Interviewer: How does an antibody grip a largely helical surface where leucines and alanines lie among charged side chains? That is the problem posed by this site on a DUF6883 domain-containing protein from Cyanophyceae.

The target: MKLKEIVSDLFIDPRKLAEYALNSDNPAGSDKAIIFQRRLGFDRENYELLLAQISAKTLDAEAILGLNDKHGQRYTVDLEIVGTQGQQEIVRTGWIVEPGSNVARLVTLFVRR

The starting antibody Fv, numbered sequentially along each chain: VH: QVQLQESGPGLVKPSETLSLTCTVSGFSLTDYDLHWVRQAPGKGLEWLGVIRLLGTTYYNTPFTSRLTISVDTSKNQFSLKLSSVTAADTAVYYCARSNILVLDHWGQGTLVTVSS VL: EIVLTQSPDFQSVTPKEKVTITCRASQSVESLLHWYQQKPDQSPKLLIKHASTLQSGIPSRFSGSGSGTDFTLTINSLEAEDAATYYCQQSLQYPLTFGQGTKLEIK

Designer: It has to cover nonpolar surface while accommodating the charges nearby. All structures and binding outcomes here are computed, not measured.

Interviewer: What's the effect of heavy-chain p.Tyr58Ser?

Designer: Positive, and strongly so in the prediction. This CDR-H2 tyrosine has no steady target contact, and serine only grazes target Glu45. However, heavy-chain Arg52 now rests against target Tyr47, and heavy-chain Thr56 against Glu45, so removing the ring may let the loop settle. This mutant becomes the template, the best design so far, on which further changes are made.

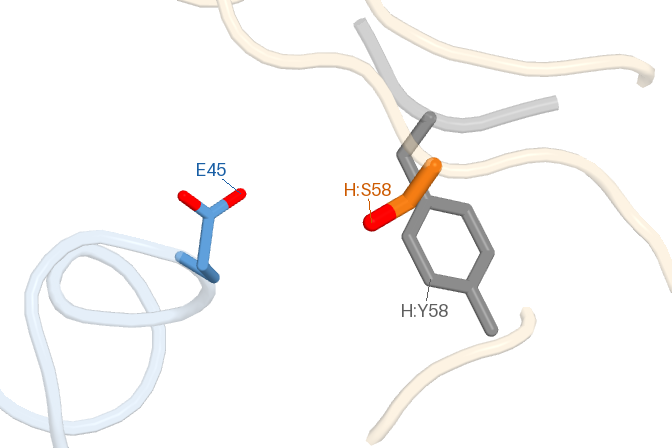
Heavy-chain p.Tyr58Ser near target Glu45, with the old side chain gray, the new one orange and target residues blue. These views use one predicted model apiece and draw its polar contacts as dashes; the description keeps to bonds found in a majority of the models.

Interviewer: Say whether heavy-chain p.Thr56Arg + light-chain p.Gln93Val raises binding.

Designer: It doesn't; predicted binding falls. Threonine lies against target Glu45. Arginine adds a salt bridge there but also approaches target Arg44, where repulsion may offset it. Light-chain residue 93 skims target Leu49 either way, and neither change can be blamed alone.

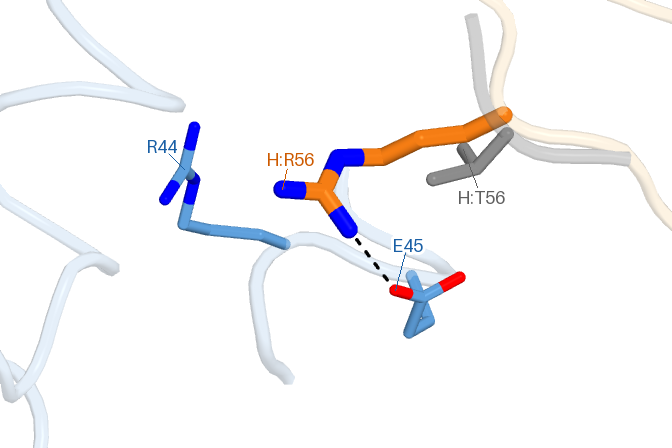
Heavy-chain p.Thr56Arg with target Arg44 and Glu45.

Interviewer: With light-chain p.Leu32Tyr + p.Gln93Val, would binding suffer?

Designer: Yes, severely, the prediction says. Leu32 in CDR-L1 covers target Ala52, Gln53 and Ala56, where tyrosine may be too bulky. That is a guess, since two residues change and the mutant cannot be placed reliably on the target.

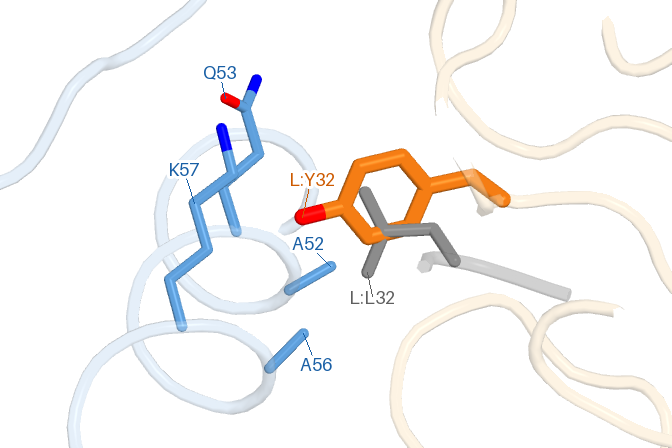
Light-chain p.Leu32Tyr with target Ala52, Gln53, Ala56 and Lys57.

Interviewer: How would you describe the impact of light-chain p.Glu30Gly?

Designer: Negative, most likely. This CDR-L1 glutamate forms a salt bridge with target Lys57, whereas glycine makes no lasting contact. The charge pair appears useful.

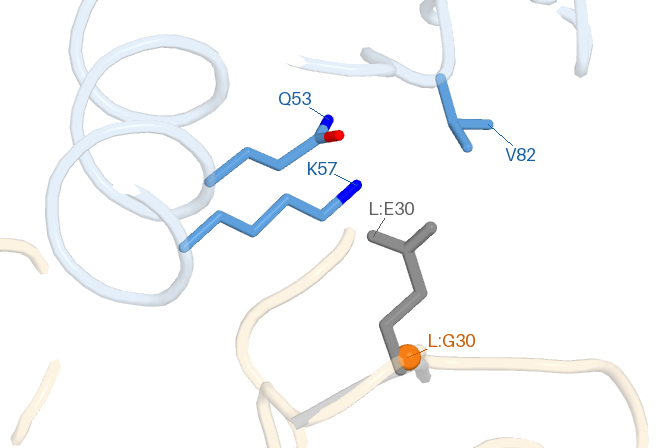
Light-chain p.Glu30Gly with target Gln53, Lys57 and Val82.

Interviewer: How would binding shift with heavy-chain p.Thr56Asn?

Designer: It is expected to weaken. Asparagine keeps threonine's packing against target Glu45 and adds hydrogen bonds to that residue and the backbone of target Arg44. These contacts don't explain the decline.

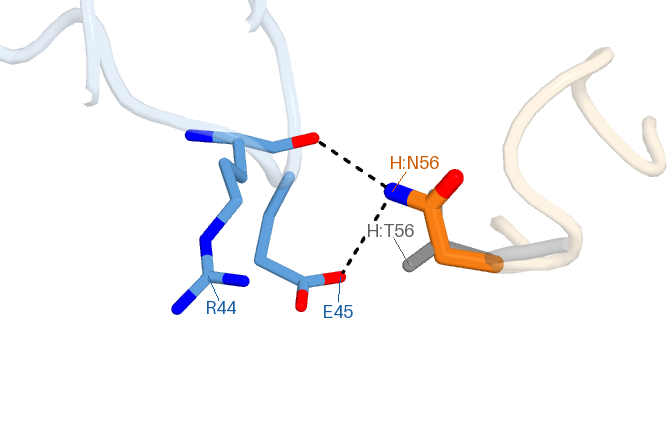
Heavy-chain p.Thr56Asn with target Arg44 and Glu45.

Interviewer: What's the effect of heavy-chain p.Leu34Asn + p.Leu103Phe?

Designer: Positive, as modelled. Neither position, in CDR-H1 and CDR-H3 respectively, steadily touches the target before or after. Elsewhere, heavy-chain Asp33 gains a hydrogen bond to target Tyr47, heavy-chain Arg52 leans on target Glu45, and heavy-chain Leu54 trades target Tyr47 for Ala18. The pair may reshape the loops indirectly, and both changes enter the template.

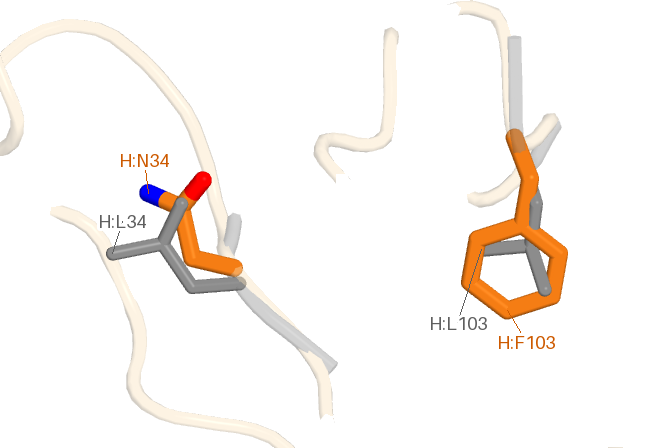
Heavy-chain p.Leu34Asn + p.Leu103Phe, with no target residue near enough to draw.

Interviewer: Does light-chain p.Tyr94Pro raise binding?

Designer: It doesn't; it lowers predicted binding. The CDR-L3 tyrosine lies across target Glu48 and Leu49 and hydrogen-bonds to Glu48. Proline retains only Leu49, presumably because it lacks the reach and the hydroxyl.

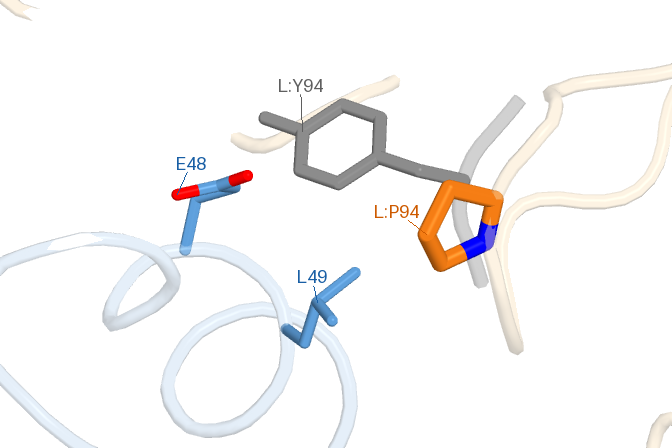
Light-chain p.Tyr94Pro with target Glu48 and Leu49.

Interviewer: If heavy-chain p.Leu101Gly were made, would binding suffer?

Designer: Yes, a large loss is predicted. This CDR-H3 leucine sits against target Glu48 and Leu49. Glycine removes that nonpolar bulk and may loosen the loop, though its complex is too uncertain to interpret.

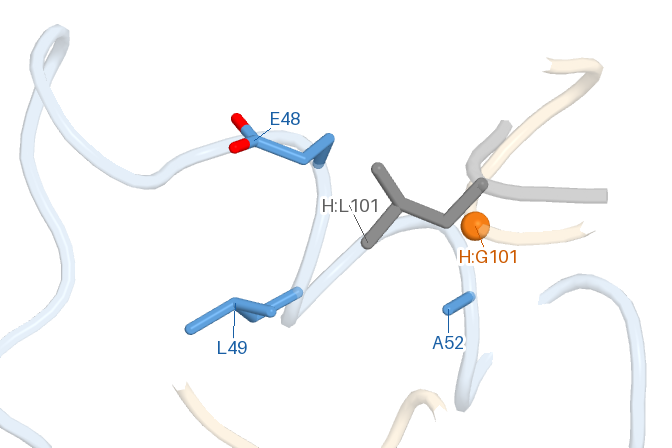
Heavy-chain p.Leu101Gly with target Glu48, Leu49 and Ala52.

Interviewer: What impact does heavy-chain p.Ser58Leu + light-chain p.Glu30Asp have?

Designer: Negligible, most likely. Aspartate, though shorter, preserves the salt bridge to target Lys57 and also packs against it. Leucine makes no steady contact, while heavy-chain Arg52 and Thr56 lose packing around target Glu45 and Tyr47. Opposing effects could be cancelling, and the template stays.

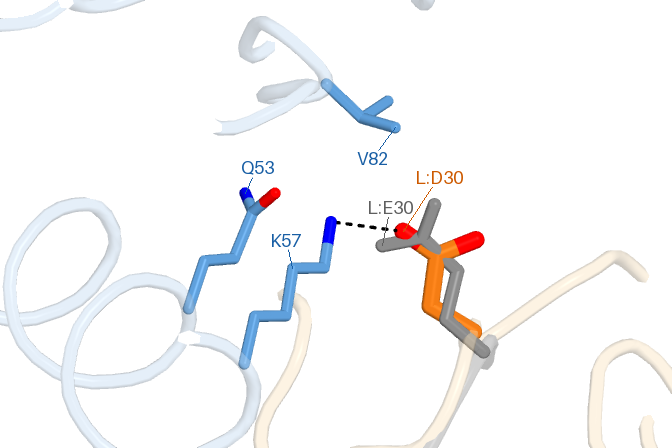
Light-chain p.Glu30Asp with target Gln53, Lys57 and Val82.

Interviewer: How would binding shift if the antibody took on light-chain p.His50Trp?

Designer: No real shift is predicted. The CDR-L2 histidine already covers target Ser55 and Ala56. Tryptophan's larger ring also reaches Ala52, without evident benefit, so histidine remains.

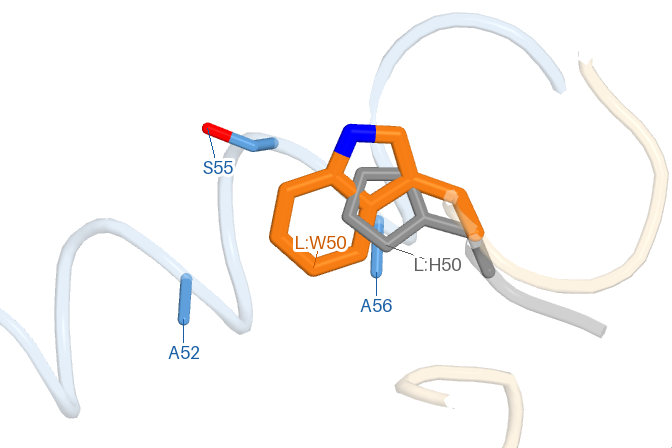
Light-chain p.His50Trp with target Ala52, Ser55 and Ala56.

Interviewer: What's the effect of light-chain p.Ser91Val?

Designer: Positive, by prediction. This CDR-L3 serine brushes target Leu49 and Ala52, and valine brushes only Leu49. The gains lie elsewhere: heavy-chain Ile100 meets target Pro14, and heavy-chain Leu101 meets Ala52. The nonpolar valine may help position CDR-H3, and it joins the template.

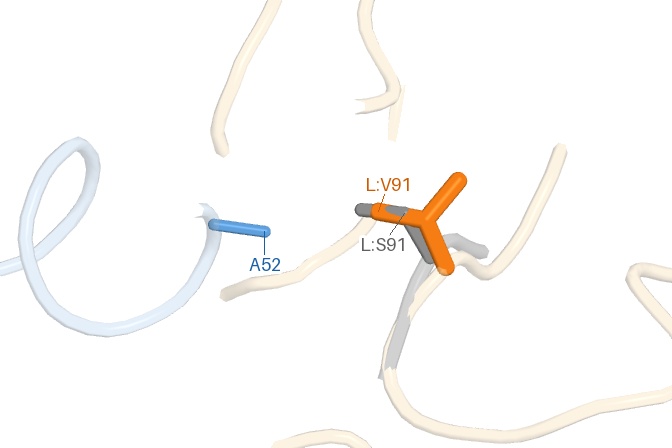
Light-chain p.Ser91Val with target Ala52.

Interviewer: Say whether heavy-chain p.Leu101Arg raises binding.

Designer: It doesn't; computed binding drops sharply. Arginine exchanges leucine's packing against target Glu48, Leu49 and Ala52 for a salt bridge to Glu48. Light-chain Lys49 also pairs with target Asp9, but heavy-chain Asp33 and Arg52 lose their hydrogen bonds to target Tyr47 and the Glu45 backbone. New charge pairs apparently cannot replace the nonpolar fit.

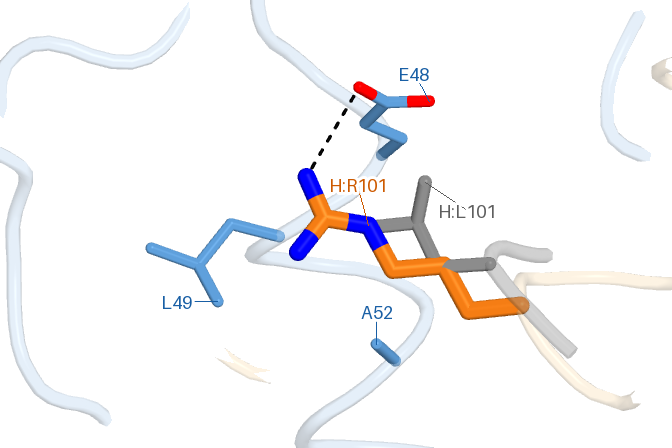
Heavy-chain p.Leu101Arg with target Glu48, Leu49 and Ala52.

Interviewer: Would binding suffer with heavy-chain p.Leu53Ile?

Designer: No, it is expected to hold steady. Both isomers rest against target Pro14 and Arg15, suggesting that this CDR-H2 position tolerates different branching. The template keeps leucine.

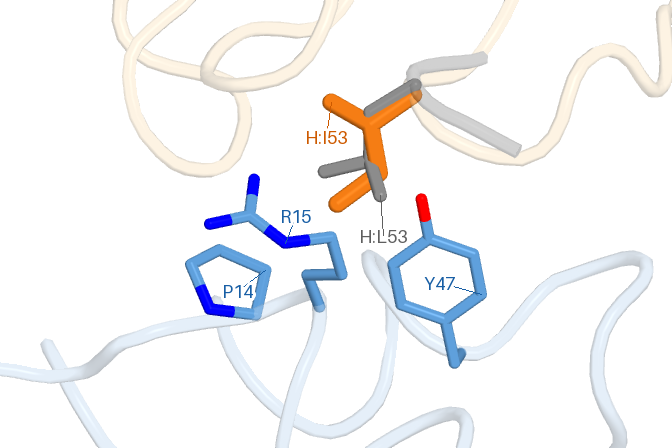
Heavy-chain p.Leu53Ile with target Pro14, Arg15 and Tyr47.

Interviewer: How would you describe the impact of heavy-chain p.Thr30Tyr + light-chain p.Gln93Val?

Designer: Negligible, in the model. The hydrogen bond from this CDR-H1 position to target Arg15 uses backbone, so it can survive the swap. Tyrosine adds packing against Arg15, and valine, like glutamine, merely grazes target Leu49. Neither is kept.

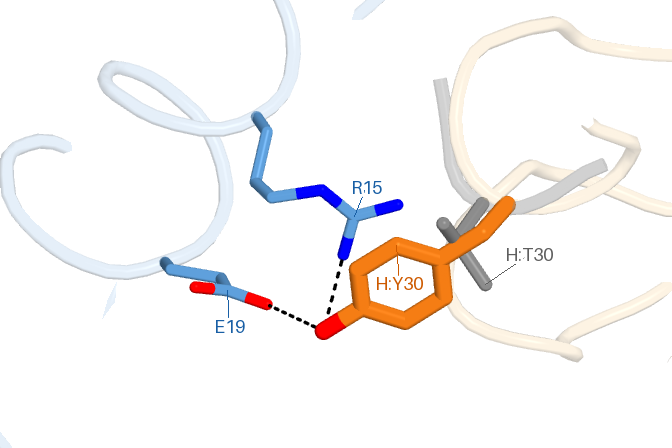
Heavy-chain p.Thr30Tyr with target Arg15 and Glu19.

Interviewer: How would binding shift with heavy-chain p.Thr56Val?

Designer: It would probably not shift, by this prediction. Valine resembles threonine in shape and keeps the contact with target Glu45, so the hydroxyl seems dispensable. Threonine stays.

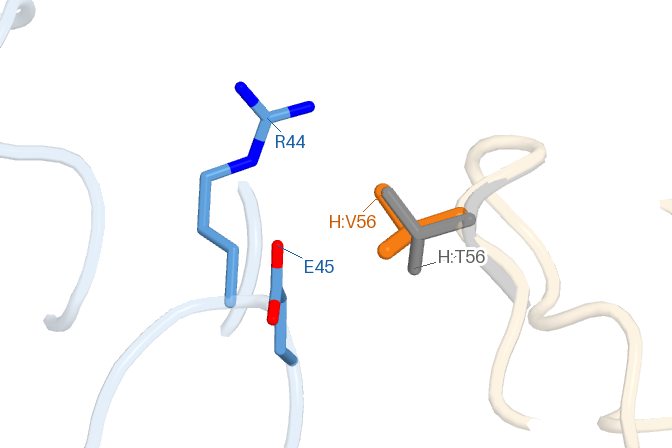
Heavy-chain p.Thr56Val with target Arg44 and Glu45.

Interviewer: What's the effect of heavy-chain p.Leu54Trp + p.Leu101Arg?

Designer: Strongly negative, as computed. Leu54 in CDR-H2 touches target Ala18 and Arg44, and Leu101 covers target Glu48, Leu49 and Ala52. The mutant yields no trustworthy arrangement. Since the arginine alone fares badly, this says little about tryptophan.

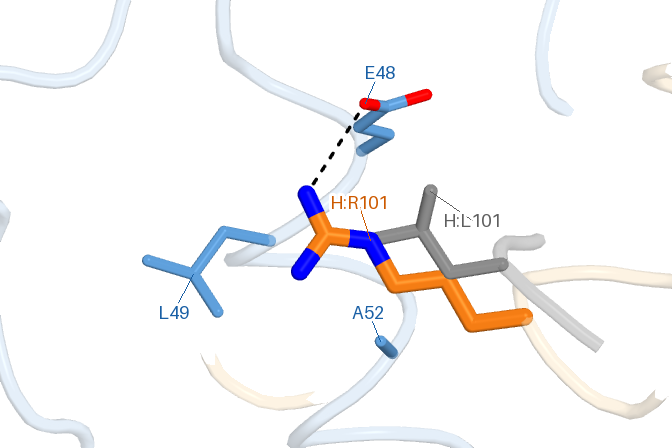
Heavy-chain p.Leu101Arg with target Glu48, Leu49 and Ala52.

Interviewer: Does heavy-chain p.Thr56Asn raise binding on the current template?

Designer: It doesn't; predicted binding is flat. Asparagine again hydrogen-bonds to target Glu45 and the Arg44 backbone, now without threonine's packing. Its earlier penalty seems to depend on context, but the extra bonds improve neither template.

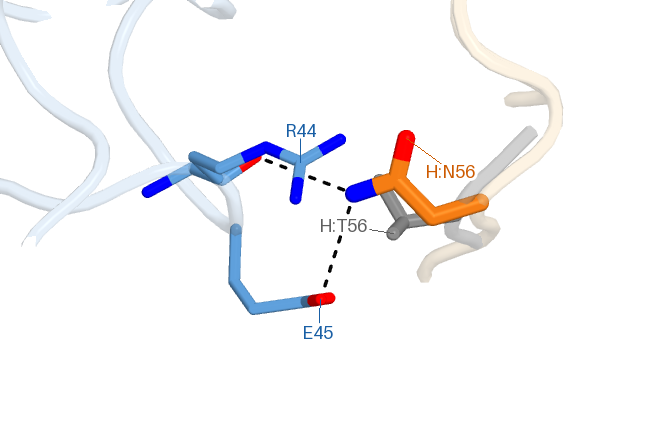
Heavy-chain p.Thr56Asn with target Arg44 and Glu45.

Interviewer: Which design ranks highest overall?

Designer: The one carrying heavy-chain p.Leu34Asn + p.Tyr58Ser + p.Leu103Phe and light-chain p.Ser91Val. It is predicted to bind far better than the start, with a confidently modelled interface.

Its sequence: VH: QVQLQESGPGLVKPSETLSLTCTVSGFSLTDYDNHWVRQAPGKGLEWLGVIRLLGTTSYNTPFTSRLTISVDTSKNQFSLKLSSVTAADTAVYYCARSNILVFDHWGQGTLVTVSS VL: EIVLTQSPDFQSVTPKEKVTITCRASQSVESLLHWYQQKPDQSPKLLIKHASTLQSGIPSRFSGSGSGTDFTLTINSLEAEDAATYYCQQVLQYPLTFGQGTKLEIK

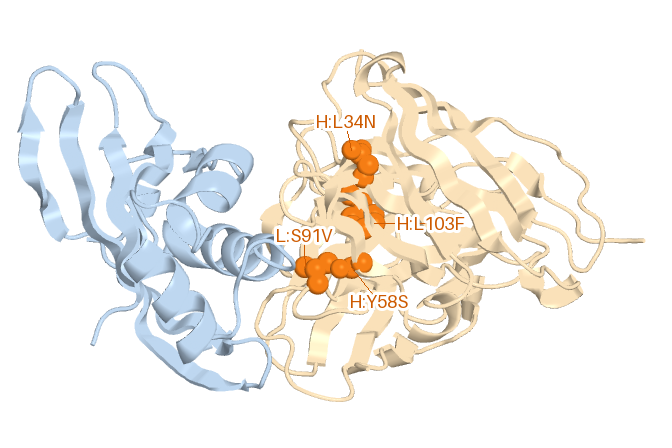
The final complex, with the target pale blue, the antibody pale orange and side chains differing from the start as orange spheres.

Interviewer: What does this target want from a binder?

Designer: The predictions favor nonpolar cover over the target helix around Leu49 and Ala52, supplied by heavy-chain Ile100 and Leu101 and light-chain Leu32. The evidence is clearest for Leu101. Around that core, they favor an acidic light-chain residue 30 facing target Lys57, and light-chain Tyr94 hydrogen-bonding to target Glu48. Heavy-chain Arg52 also pairs with Glu48, though no mutant tests it.

Positions with little direct contact matter too. The favored design has valine at light-chain 91, serine in place of tyrosine at heavy-chain 58, and heavy-chain Asn34 together with Phe103.

The predictions argue against glycine or arginine at heavy-chain 101, glycine at light-chain 30 and proline at light-chain 94. Less certainly, they disfavor tyrosine at light-chain 32 and arginine at heavy-chain 56. Preserving the nonpolar fit appears to matter more here than adding salt bridges or hydrogen bonds.